# Designing a minibinder against CcmA

The target is cell shape determination protein CcmA from Alphaproteobacteria.

Target sequence: MEYKSNIQQKDKFKGNYFGTGEMILNGFFEGTIKIDKLYIRESANFIGHITAVEVFVHGNVKADIMTDKLHISSIGTVEGDIIYRSLKIDEGGFLKSSKVIKMSDKSILNNKVSKK

Starting binder sequence: SDEDNLPVEERFSNDENGRLKRVRATVDGQTFILDIKDGEPTEPSNFSEDLPPEIREAVRFAKEIARAVYESQQ

The two are predicted to dock like this:
């Protein structure tokens, strides 16, 4: 069963969110998130740390990201350190980073998520 | 070192078929253009062995990212 959470455009969240399923962020999130799929919409701002199976960025992210799939759209911006298995950046997407590390064929995310 | 580079800002341009054609990489205020030929980033025209070592390594890092993005477009 897919679980969906939605943080609306004017909402501001500070803290940690540990769950499964999907989150759609339209507002402001500061802190740590662990989830299966994270959609950062055009109006959204994320600051902190992300662990997810898939991350889709159409808004603004200043965070360290650990994910199996990172997709930065043509209007998305990401600043931070990235650990990934698959990295897709559309034309116009922005990445500013000091460290980008491709995971091995063995998924580190499944191992960490399962044990915690 | 290999784990941490100078921050590299990158913007990506595709050809008409949606394949990565060019990466604009900015390191410490200096811009390097990486044209992609057959999936490989070419050396920027302003690259030289006289650049500081940390700038040279940051350009290599930018090339690695360009390869990863190109591979993802398969």
């Amino acid at each position: 069963m897919e679980y969906k959470s939605n943080i609306q455009q004017k909402d501001k969240f500070k803290g940690n969110y540990f769950g499964t399923g999907e989150m759609i962020l339209n507002g402001f999130f500061e802190g740590t998130i662990k989830i299966d799929k994270l959609y950062i919409r055009e109006s959204a701002n994320f600051i902190g740390h992300i662990t997810a199976v898939e991350v889709f960025v159409h808004g603004n992210v200043k965070a360290d990201i650990m994910t199996d799939k990172l997709h930065i759209s043509s209007i998305g911006t990401v600043e931070g350190d990235i650990i990934y298995r698959s990295l897709k950046i559309d034309e116009g997407g922005f990445l500013k980073s000091s460290k980008v590390i491709k995971m091995s064929d063995k998924s580190i995310l499944n191992n960490k998520v399962s044990k915690k | 070192s290999d784990e941490d580079n100078l921050p590299v800002e990158e913007r990506f341009s595709n050809d008409e078929n949606g394949r990565l054609k060019r990466v604009r990489a900015t390191v410490d205020g200096q811009t390097f253009i990486l044209d992609i030929k057959d999936g490989e980033p070419t050396e920027p025209s302003n690259f030289s062995e006289d650049l500081p070592p940390e700038i040279r390594e940051a350009v290599r890092f930018a090339k690695e990212i360009a390869r990863a993005v190109y591979e993802s477009q398969q």

Every structure and binding outcome described here is a computational prediction, not a measurement.

## Glu3 to Asn, Asp4 to Ser, Phe12 to Tyr, Ser13 to Phe

In the binder's opening loop, Glu3 makes no lasting contact, while Asp4 forms a salt bridge with target Lys99 near the like-charged Asp81. On the binder's first strand, Phe12 rests against target Ile89 and shares a backbone hydrogen bond with Gly92; Ser13 grazes target Glu91.

Benchmarked against the starting design, this variant ranks far lower for predicted binding. It has no reliable pose, so its contacts cannot explain the loss. The starting design remains the running best.

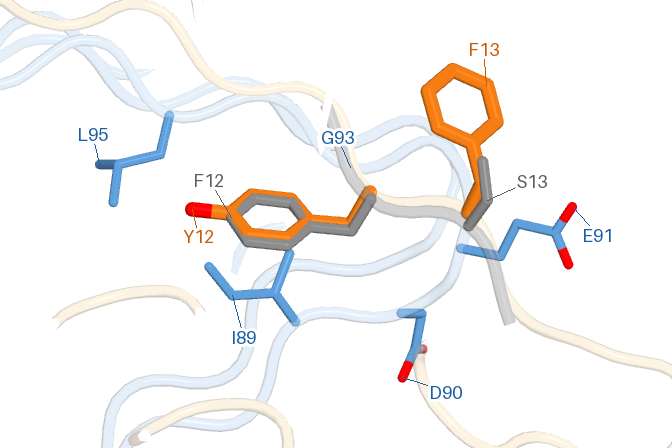
Phe12 to Tyr and Ser13 to Phe near target Ile89, Glu91 and Leu95, with old side chains gray, new ones orange and target residues blue. Throughout, dashed lines are the polar contacts of just the one model drawn; the description keeps to bonds found in a majority of the models.

## Glu3 to Phe, Phe12 to Tyr, Ala68 to Asn, Ser72 to Thr

Two changes in the binder's helix join those at Glu3 and Phe12. Ala68 brushes target Tyr84 and Leu87, and Ser72 hydrogen-bonds to the Leu87 backbone.

Predicted engagement of the target wanes sharply, and the pose is uncertain. Tyr12 recurs, but its companions could equally be responsible. Nothing is kept.

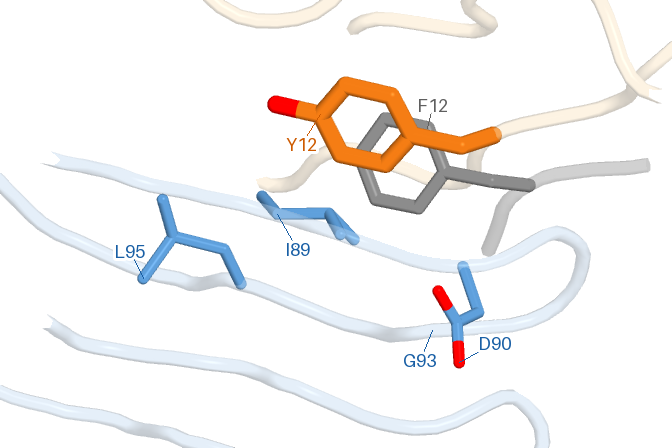
Phe12 to Tyr beside target Ile89, Asp90, Gly93 and Leu95.

## Glu10 to Val, Phe12 to Met, Ile65 to Glu

Besides Phe12, this variant alters strand residue Glu10, paired backbone to backbone with target Leu95, and helix residue Ile65, which leans on target Val100.

With these changes, predicted binding is far down versus the running best, and they are dropped. No dependable pose emerges, though a charge against the nonpolar Val100 is a plausible liability.

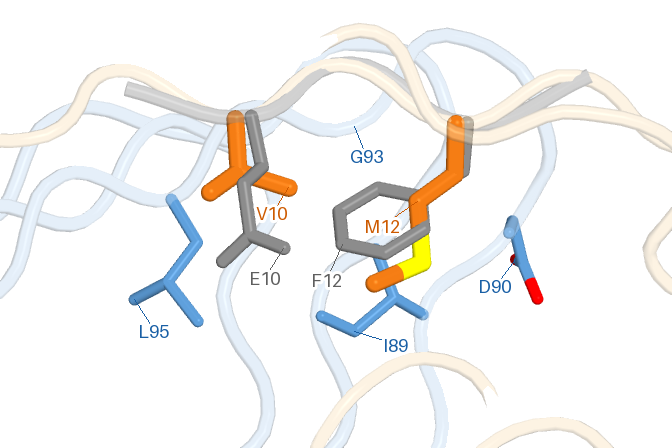
Phe12 to Met and Glu10 to Val, laid onto the earlier pose near target Ile89 and Leu95.

## Asn5 to Ser, Arg11 to Leu, Phe61 to Trp, Ala68 to Leu

Binder loop residue Asn5 hydrogen-bonds with target Ser98. On the strand, Arg11 bonds to the target's Gly92 backbone and lies against Phe94. In the helix, Phe61 covers target Ser97 through Val100, and Ala68 skims Tyr84 and Leu87.

Against the running best, the variant ranks far lower for computed binding and is set aside. Its placement is unresolved. Leucine cannot reproduce arginine's side-chain hydrogen bond, and the bulkier helix residues may crowd the interface.

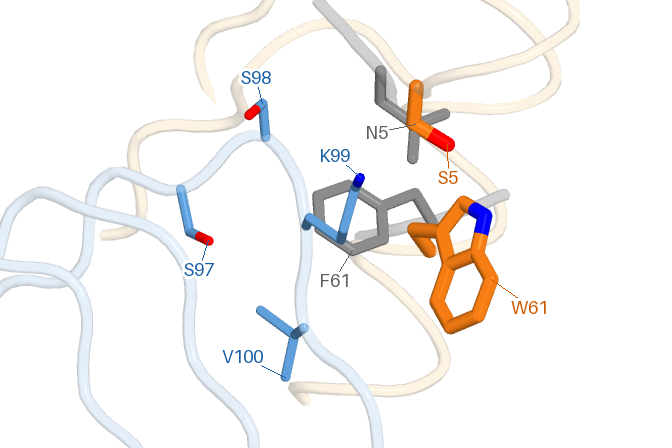
Phe61 to Trp and Asn5 to Ser alongside target Ser97 through Val100.

## Leu6 to Phe, Pro7 to Glu, Glu9 to Ser, Glu10 to Leu

These binder residues run from the loop into the strand. Leu6 grazes target Ser97 and Ser98, and Pro7 touches Lys96. Glu9 lies against target Phe94 and Lys96, forming a salt bridge with the lysine, while Glu10 pairs with Leu95.

Modelled engagement falls steeply, leaving no trustworthy pose. Serine's lack of glutamate's reach and charge may contribute. The running best stands.

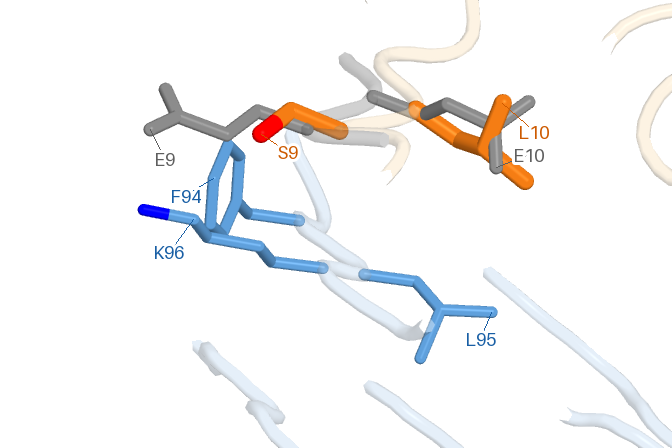
Glu9 to Ser and Glu10 to Leu opposite target Phe94, Leu95 and Lys96.

## Arg24 to Thr, Phe61 to Leu

Arg24, on the binder's second strand, has no steady target contact. Phe61 spreads from the helix across target Ser97 through Val100.

With this pair, predicted binding is up, and the variant becomes the running best. Leu61 touches only target Ser98 and Val100, and Thr24 stays clear. Binder Asp4 leaves both target Lys99 and the repulsive Asp81, while Asn5 loses its backbone pairing with Ser98. A smaller side chain at 61 may let the helix seat better, although an indirect effect of Thr24 is also possible.

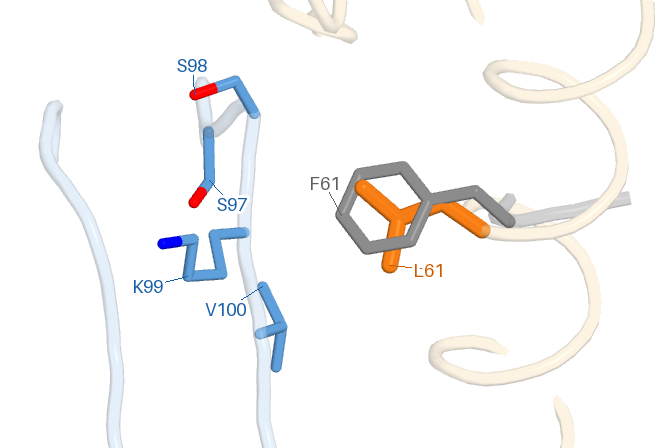
Phe61 to Leu facing target Ser97 through Val100.

## Asn5 to Leu, Glu10 to Gln, Asn14 to Thr

Binder Asn5 now rests on target Ser98, and Glu10 still pairs with Leu95. Further along the binder's strand, Asn14 lies against target Glu91 and bonds to it through its own backbone.

Compared with the running best, this variant ranks lower for predicted binding and is not retained. Gln10 preserves the pairing and Thr14 adds a hydrogen bond to Glu91, but Leu5 hardly reaches Ser98. A salt bridge between binder Glu71 and target Lys102 also disappears, so the losses may outweigh the new bond.

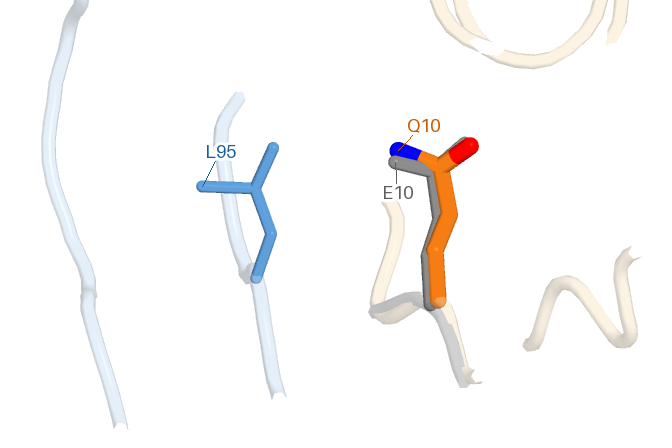
Glu10 to Gln next to target Leu95.

## Asn5 to Pro, Glu10 to Met, Glu64 to Pro

Binder Asn5 touches target Ser98, Glu10 holds Leu95 through the backbone alone, and helix residue Glu64 just reaches target Val100.

Predicted engagement intensifies, and all three changes enter the running best. Met10 keeps the pairing and adds side-chain packing against Leu95. Pro5 still meets Ser98, Pro64 makes no lasting contact, and binder Ser72 loses its bond to target Leu87. Methionine's flexible, nonpolar chain suits a leucine neighbour and may explain the gain, but the prolines could share the credit.

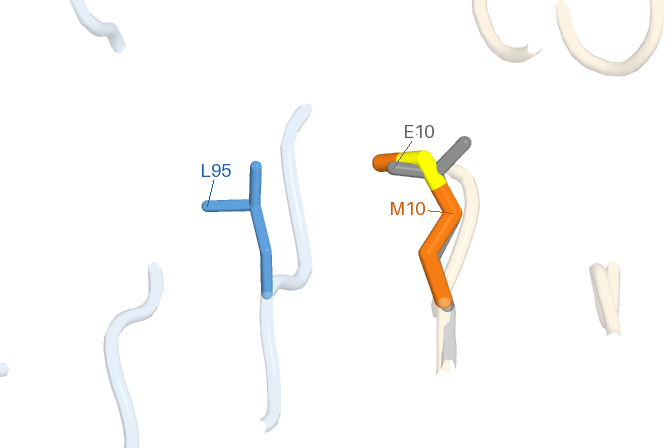
Glu10 to Met next to target Leu95.

## Phe12 to Leu, Leu61 to Val, Ser72 to Phe, Gln73 to Leu

Binder Phe12 sits on target Ile89, and Leu61 on Ser98 and Val100. Near the end of the binder's helix, Ser72 touches target Lys88 and Gln73 is free.

Here computed binding is far down versus the running best, which stays in place. The pose is unreliable; shrinking positions 12 and 61 together may leave too little packing.

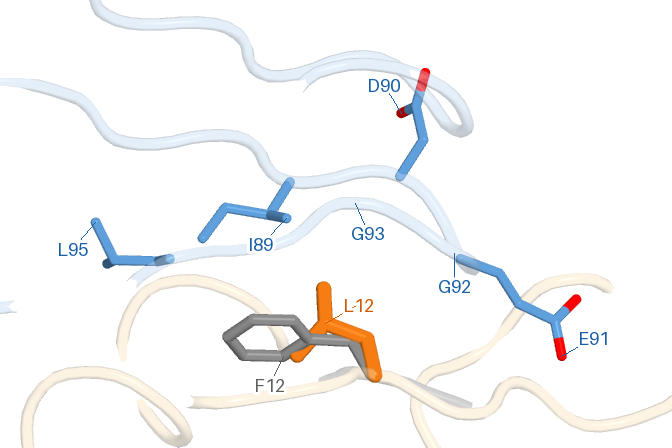
Phe12 to Leu, laid onto the earlier pose beside target Ile89 through Gly93 and Leu95.

## Glu9 to Phe, Met10 to Asn, Asn14 to His

All three lie on the binder's first strand: Glu9 meets target Phe94 and Lys96, Met10 meets Leu95, and Asn14 meets Glu91.

Set against the running best, the variant ranks far lower for modelled binding and is discarded. It finds no convincing pose. The likely costs are removing the charge opposite Lys96 and placing a short polar group opposite Leu95.

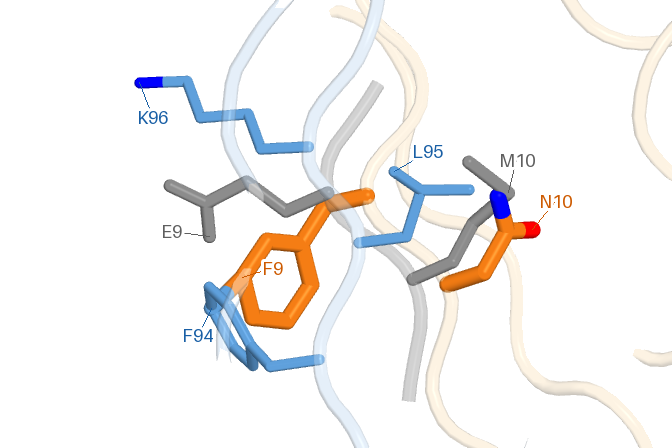
Glu9 to Phe and Met10 to Asn opposite target Phe94, Leu95 and Lys96.

## Thr26 to Val, Leu51 to Asp, Pro53 to Lys, Ile65 to Val

Binder Thr26 on the second strand, Leu51 in a loop and Pro53 in the helix make no steady target contact. Ile65 nestles against target Leu95 and Val100.

Engagement is predicted to strengthen, making this the running best. Val65 retains only Val100, and the other new residues remain off the interface. The contacts do not explain the gain, which might arise within the binder's own fold.

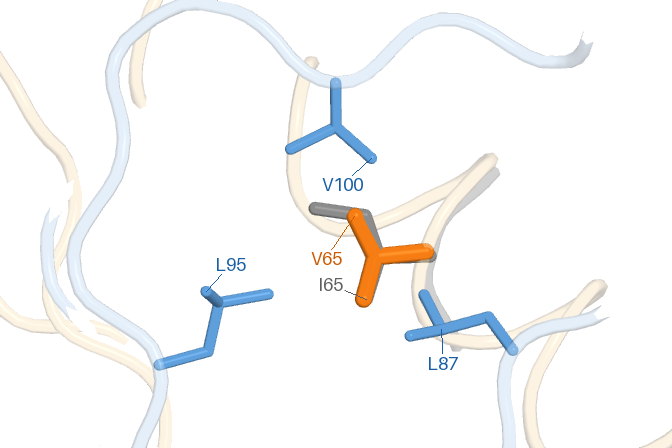
Ile65 to Val near target Leu87, Leu95 and Val100.

## Glu9 to Ile, Met10 to Tyr, Ala68 to Leu, Val69 to Tyr

The binder's strand holds target Lys96 through Glu9 and Leu95 through Met10. On its helix, Ala68 now fits against target Tyr84 and Leu87, and Val69 against Leu87 and Ile89.

These changes send predicted binding far below the running best and are abandoned. No pose is well supported. Ile9 cannot form a salt bridge, and the three larger side chains may overfill the interface.

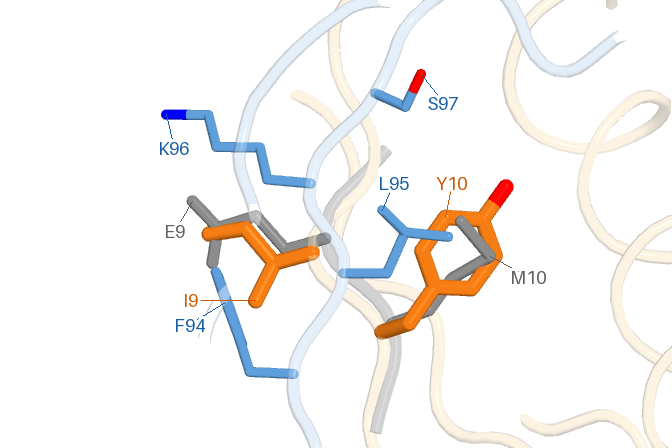
Met10 to Tyr and Glu9 to Ile, laid onto the earlier pose along target Phe94 through Ser97.

## Met10 to Leu, Phe12 to Leu

On the binder's strand, Met10 packs against target Leu95 and Phe12 against Ile89, with backbone bonds to Leu95 and Gly92 respectively.

Benchmarked against the running best, this variant ranks lower for predicted binding and is not adopted. Leu10 keeps its backbone bond but loses the packing; Leu12 does the reverse. Binder Val65 gains target Leu87 and Leu95, while Leu61 leaves Val100. Side-chain shape, beyond nonpolar character, appears to matter.

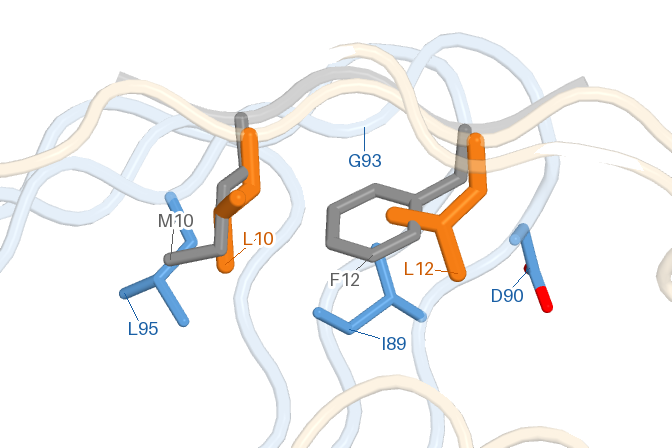
Phe12 to Leu and Met10 to Leu near target Ile89 and Leu95.

## Leu6 to Thr, Phe12 to Tyr, Ser13 to Asn, Glu71 to Asp

Binder Leu6 and Ser13 only graze the target, at Ser97 and Ser98 and at Glu91 respectively. Phe12 rests on target Ile89, and helix residue Glu71 forms a salt bridge with target Lys102.

Computed engagement wanes, so the running best is unchanged. Tyr12 preserves phenylalanine's contacts, and Thr6 and Asn13 remain peripheral. Asp71 loses the salt bridge, probably because it is shorter. Binder Ala68 also slips off target Leu87, although Leu61 gains Lys99.

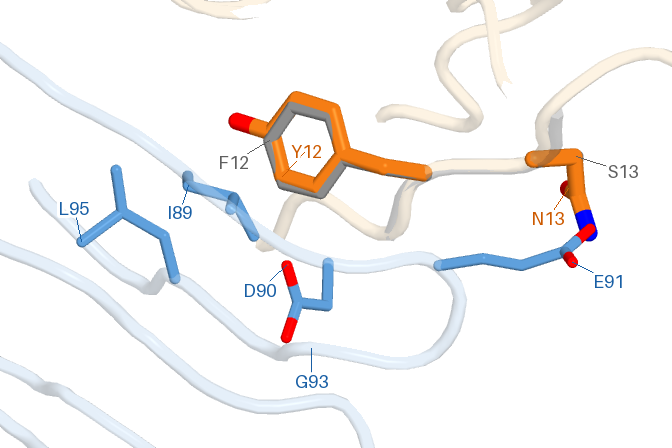
Phe12 to Tyr and Ser13 to Asn near target Ile89, Glu91 and Leu95.

## Arg11 to Ile, Phe12 to Met, Ser13 to Asp, Asn14 to Ser

This stretch of binder strand follows a target loop. Arg11 and Phe12 bond to target Gly92 while touching Phe94 and Ile89 respectively, and Ser13 and Asn14 meet Glu91.

With the stretch replaced, expected binding is far down versus the running best, and the changes are rejected. The pose is undetermined, but Ile11 lacks arginine's hydrogen-bonding group and Asp13 may repel Glu91.

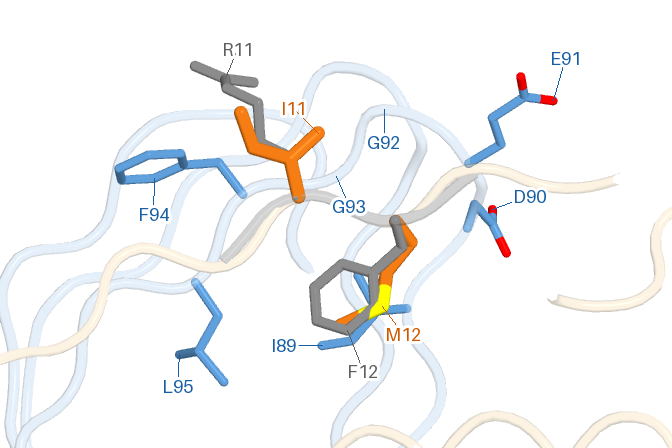
Phe12 to Met and Arg11 to Ile along target Ile89 through Leu95.

## Pro5 to Gln, Glu9 to Tyr, Arg11 to Phe

Binder Pro5 now only brushes target Ser98. Glu9 and Arg11 both lie against target Phe94, with the former bridging to Lys96 and the latter bonding to the Gly92 backbone.

Relative to the running best, the variant ranks far lower for predicted binding and goes no further. Both new rings touch Phe94, Gln5 meets Ser98, and binder Leu61 gains target Lys99. However, Tyr9 offers Lys96 only a neutral hydrogen bond, and Phe11 loses Gly92. Aromatic packing seems a poor substitute for the original polar interactions.

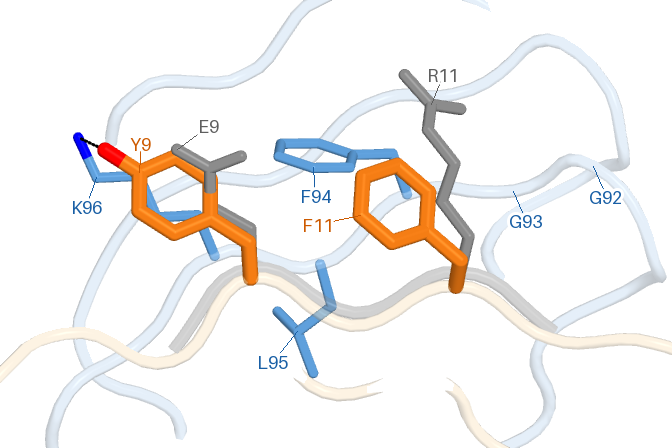
Glu9 to Tyr and Arg11 to Phe beside target Gly92 through Lys96.

## Met10 to Leu, Asn14 to Tyr, Val69 to Ile

On the binder's strand, Met10 contacts target Leu95 and Asn14 contacts Glu91. Helix residue Val69 spans target Leu87 and Ile89.

Predicted engagement drops sharply, and none of the changes is kept. Leu10 maintains both pairing and packing here, which points suspicion elsewhere. Tyr14 still touches Glu91 but bonds to the Ile89 backbone instead, Ile69 loses Leu87, and binder Phe12 loses its bond to target Gly92. The larger residues may disturb the strand pairing.

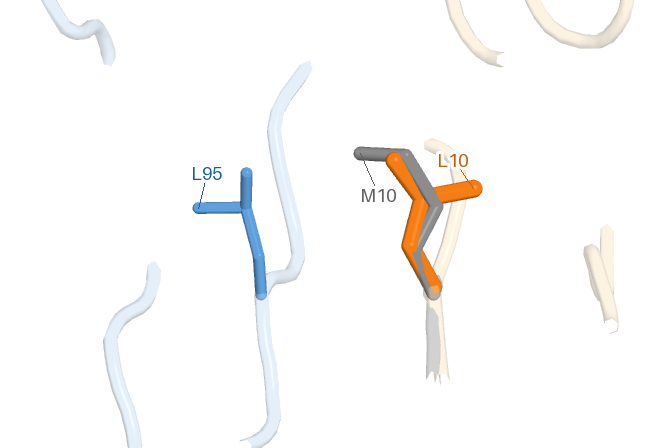
Met10 to Leu next to target Leu95.

## The resulting design

The best design overall carries Asn5 to Pro, Glu10 to Met, Arg24 to Thr, Thr26 to Val, Leu51 to Asp, Pro53 to Lys, Phe61 to Leu, Glu64 to Pro and Ile65 to Val. It ranks far above the start for predicted binding, with a confidently modelled interface.

Final binder sequence: SDEDPLPVEMRFSNDENGRLKRVTAVVDGQTFILDIKDGEPTEPSNFSEDDPKEIREAVRLAKPVARAVYESQQ

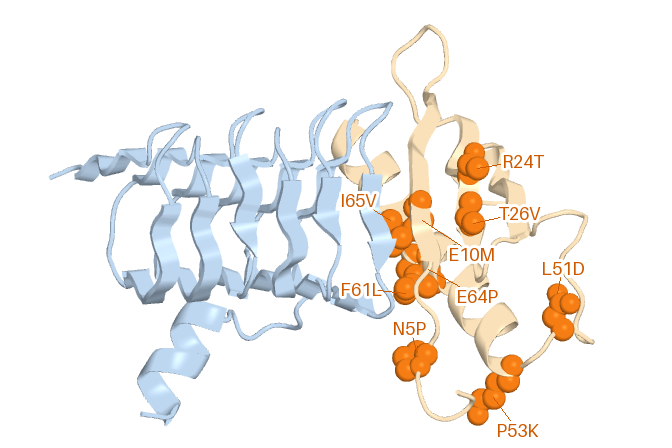
The whole final complex, with the target pale blue, the binder pale orange and side chains that differ from the start as orange spheres.

## What the predictions favor against CcmA

Because every variant combines changes, preferences at single positions are inferences.

The predictions favor a binder strand whose backbone pairs with target Ser97, Leu95 and Gly92 through positions 8, 10 and 12. Nonpolar side chains support it: flexible Met10 against Leu95 and aromatic Phe12 against Ile89. Its polar residues each have a target partner, with Glu9 balancing Lys96, Arg11 bonding to Gly92 across Phe94, and Asn14 meeting Glu91.

On the binder's helix, they favor modest nonpolar side chains: Leu61 and Val65 against target Val100, and Ala68 and Val69 over the patch formed by Tyr84, Leu87 and Ile89. Position 71 appears to need glutamate's length to reach target Lys102.

They disfavor variants that remove the charges at binder positions 9 and 11, replace Phe12, put a charge at 65, or add bulk at 14, 68 or 69. More contact is not necessarily better, since two of the improvements in predicted binding include a smaller helix residue that touches less of the target.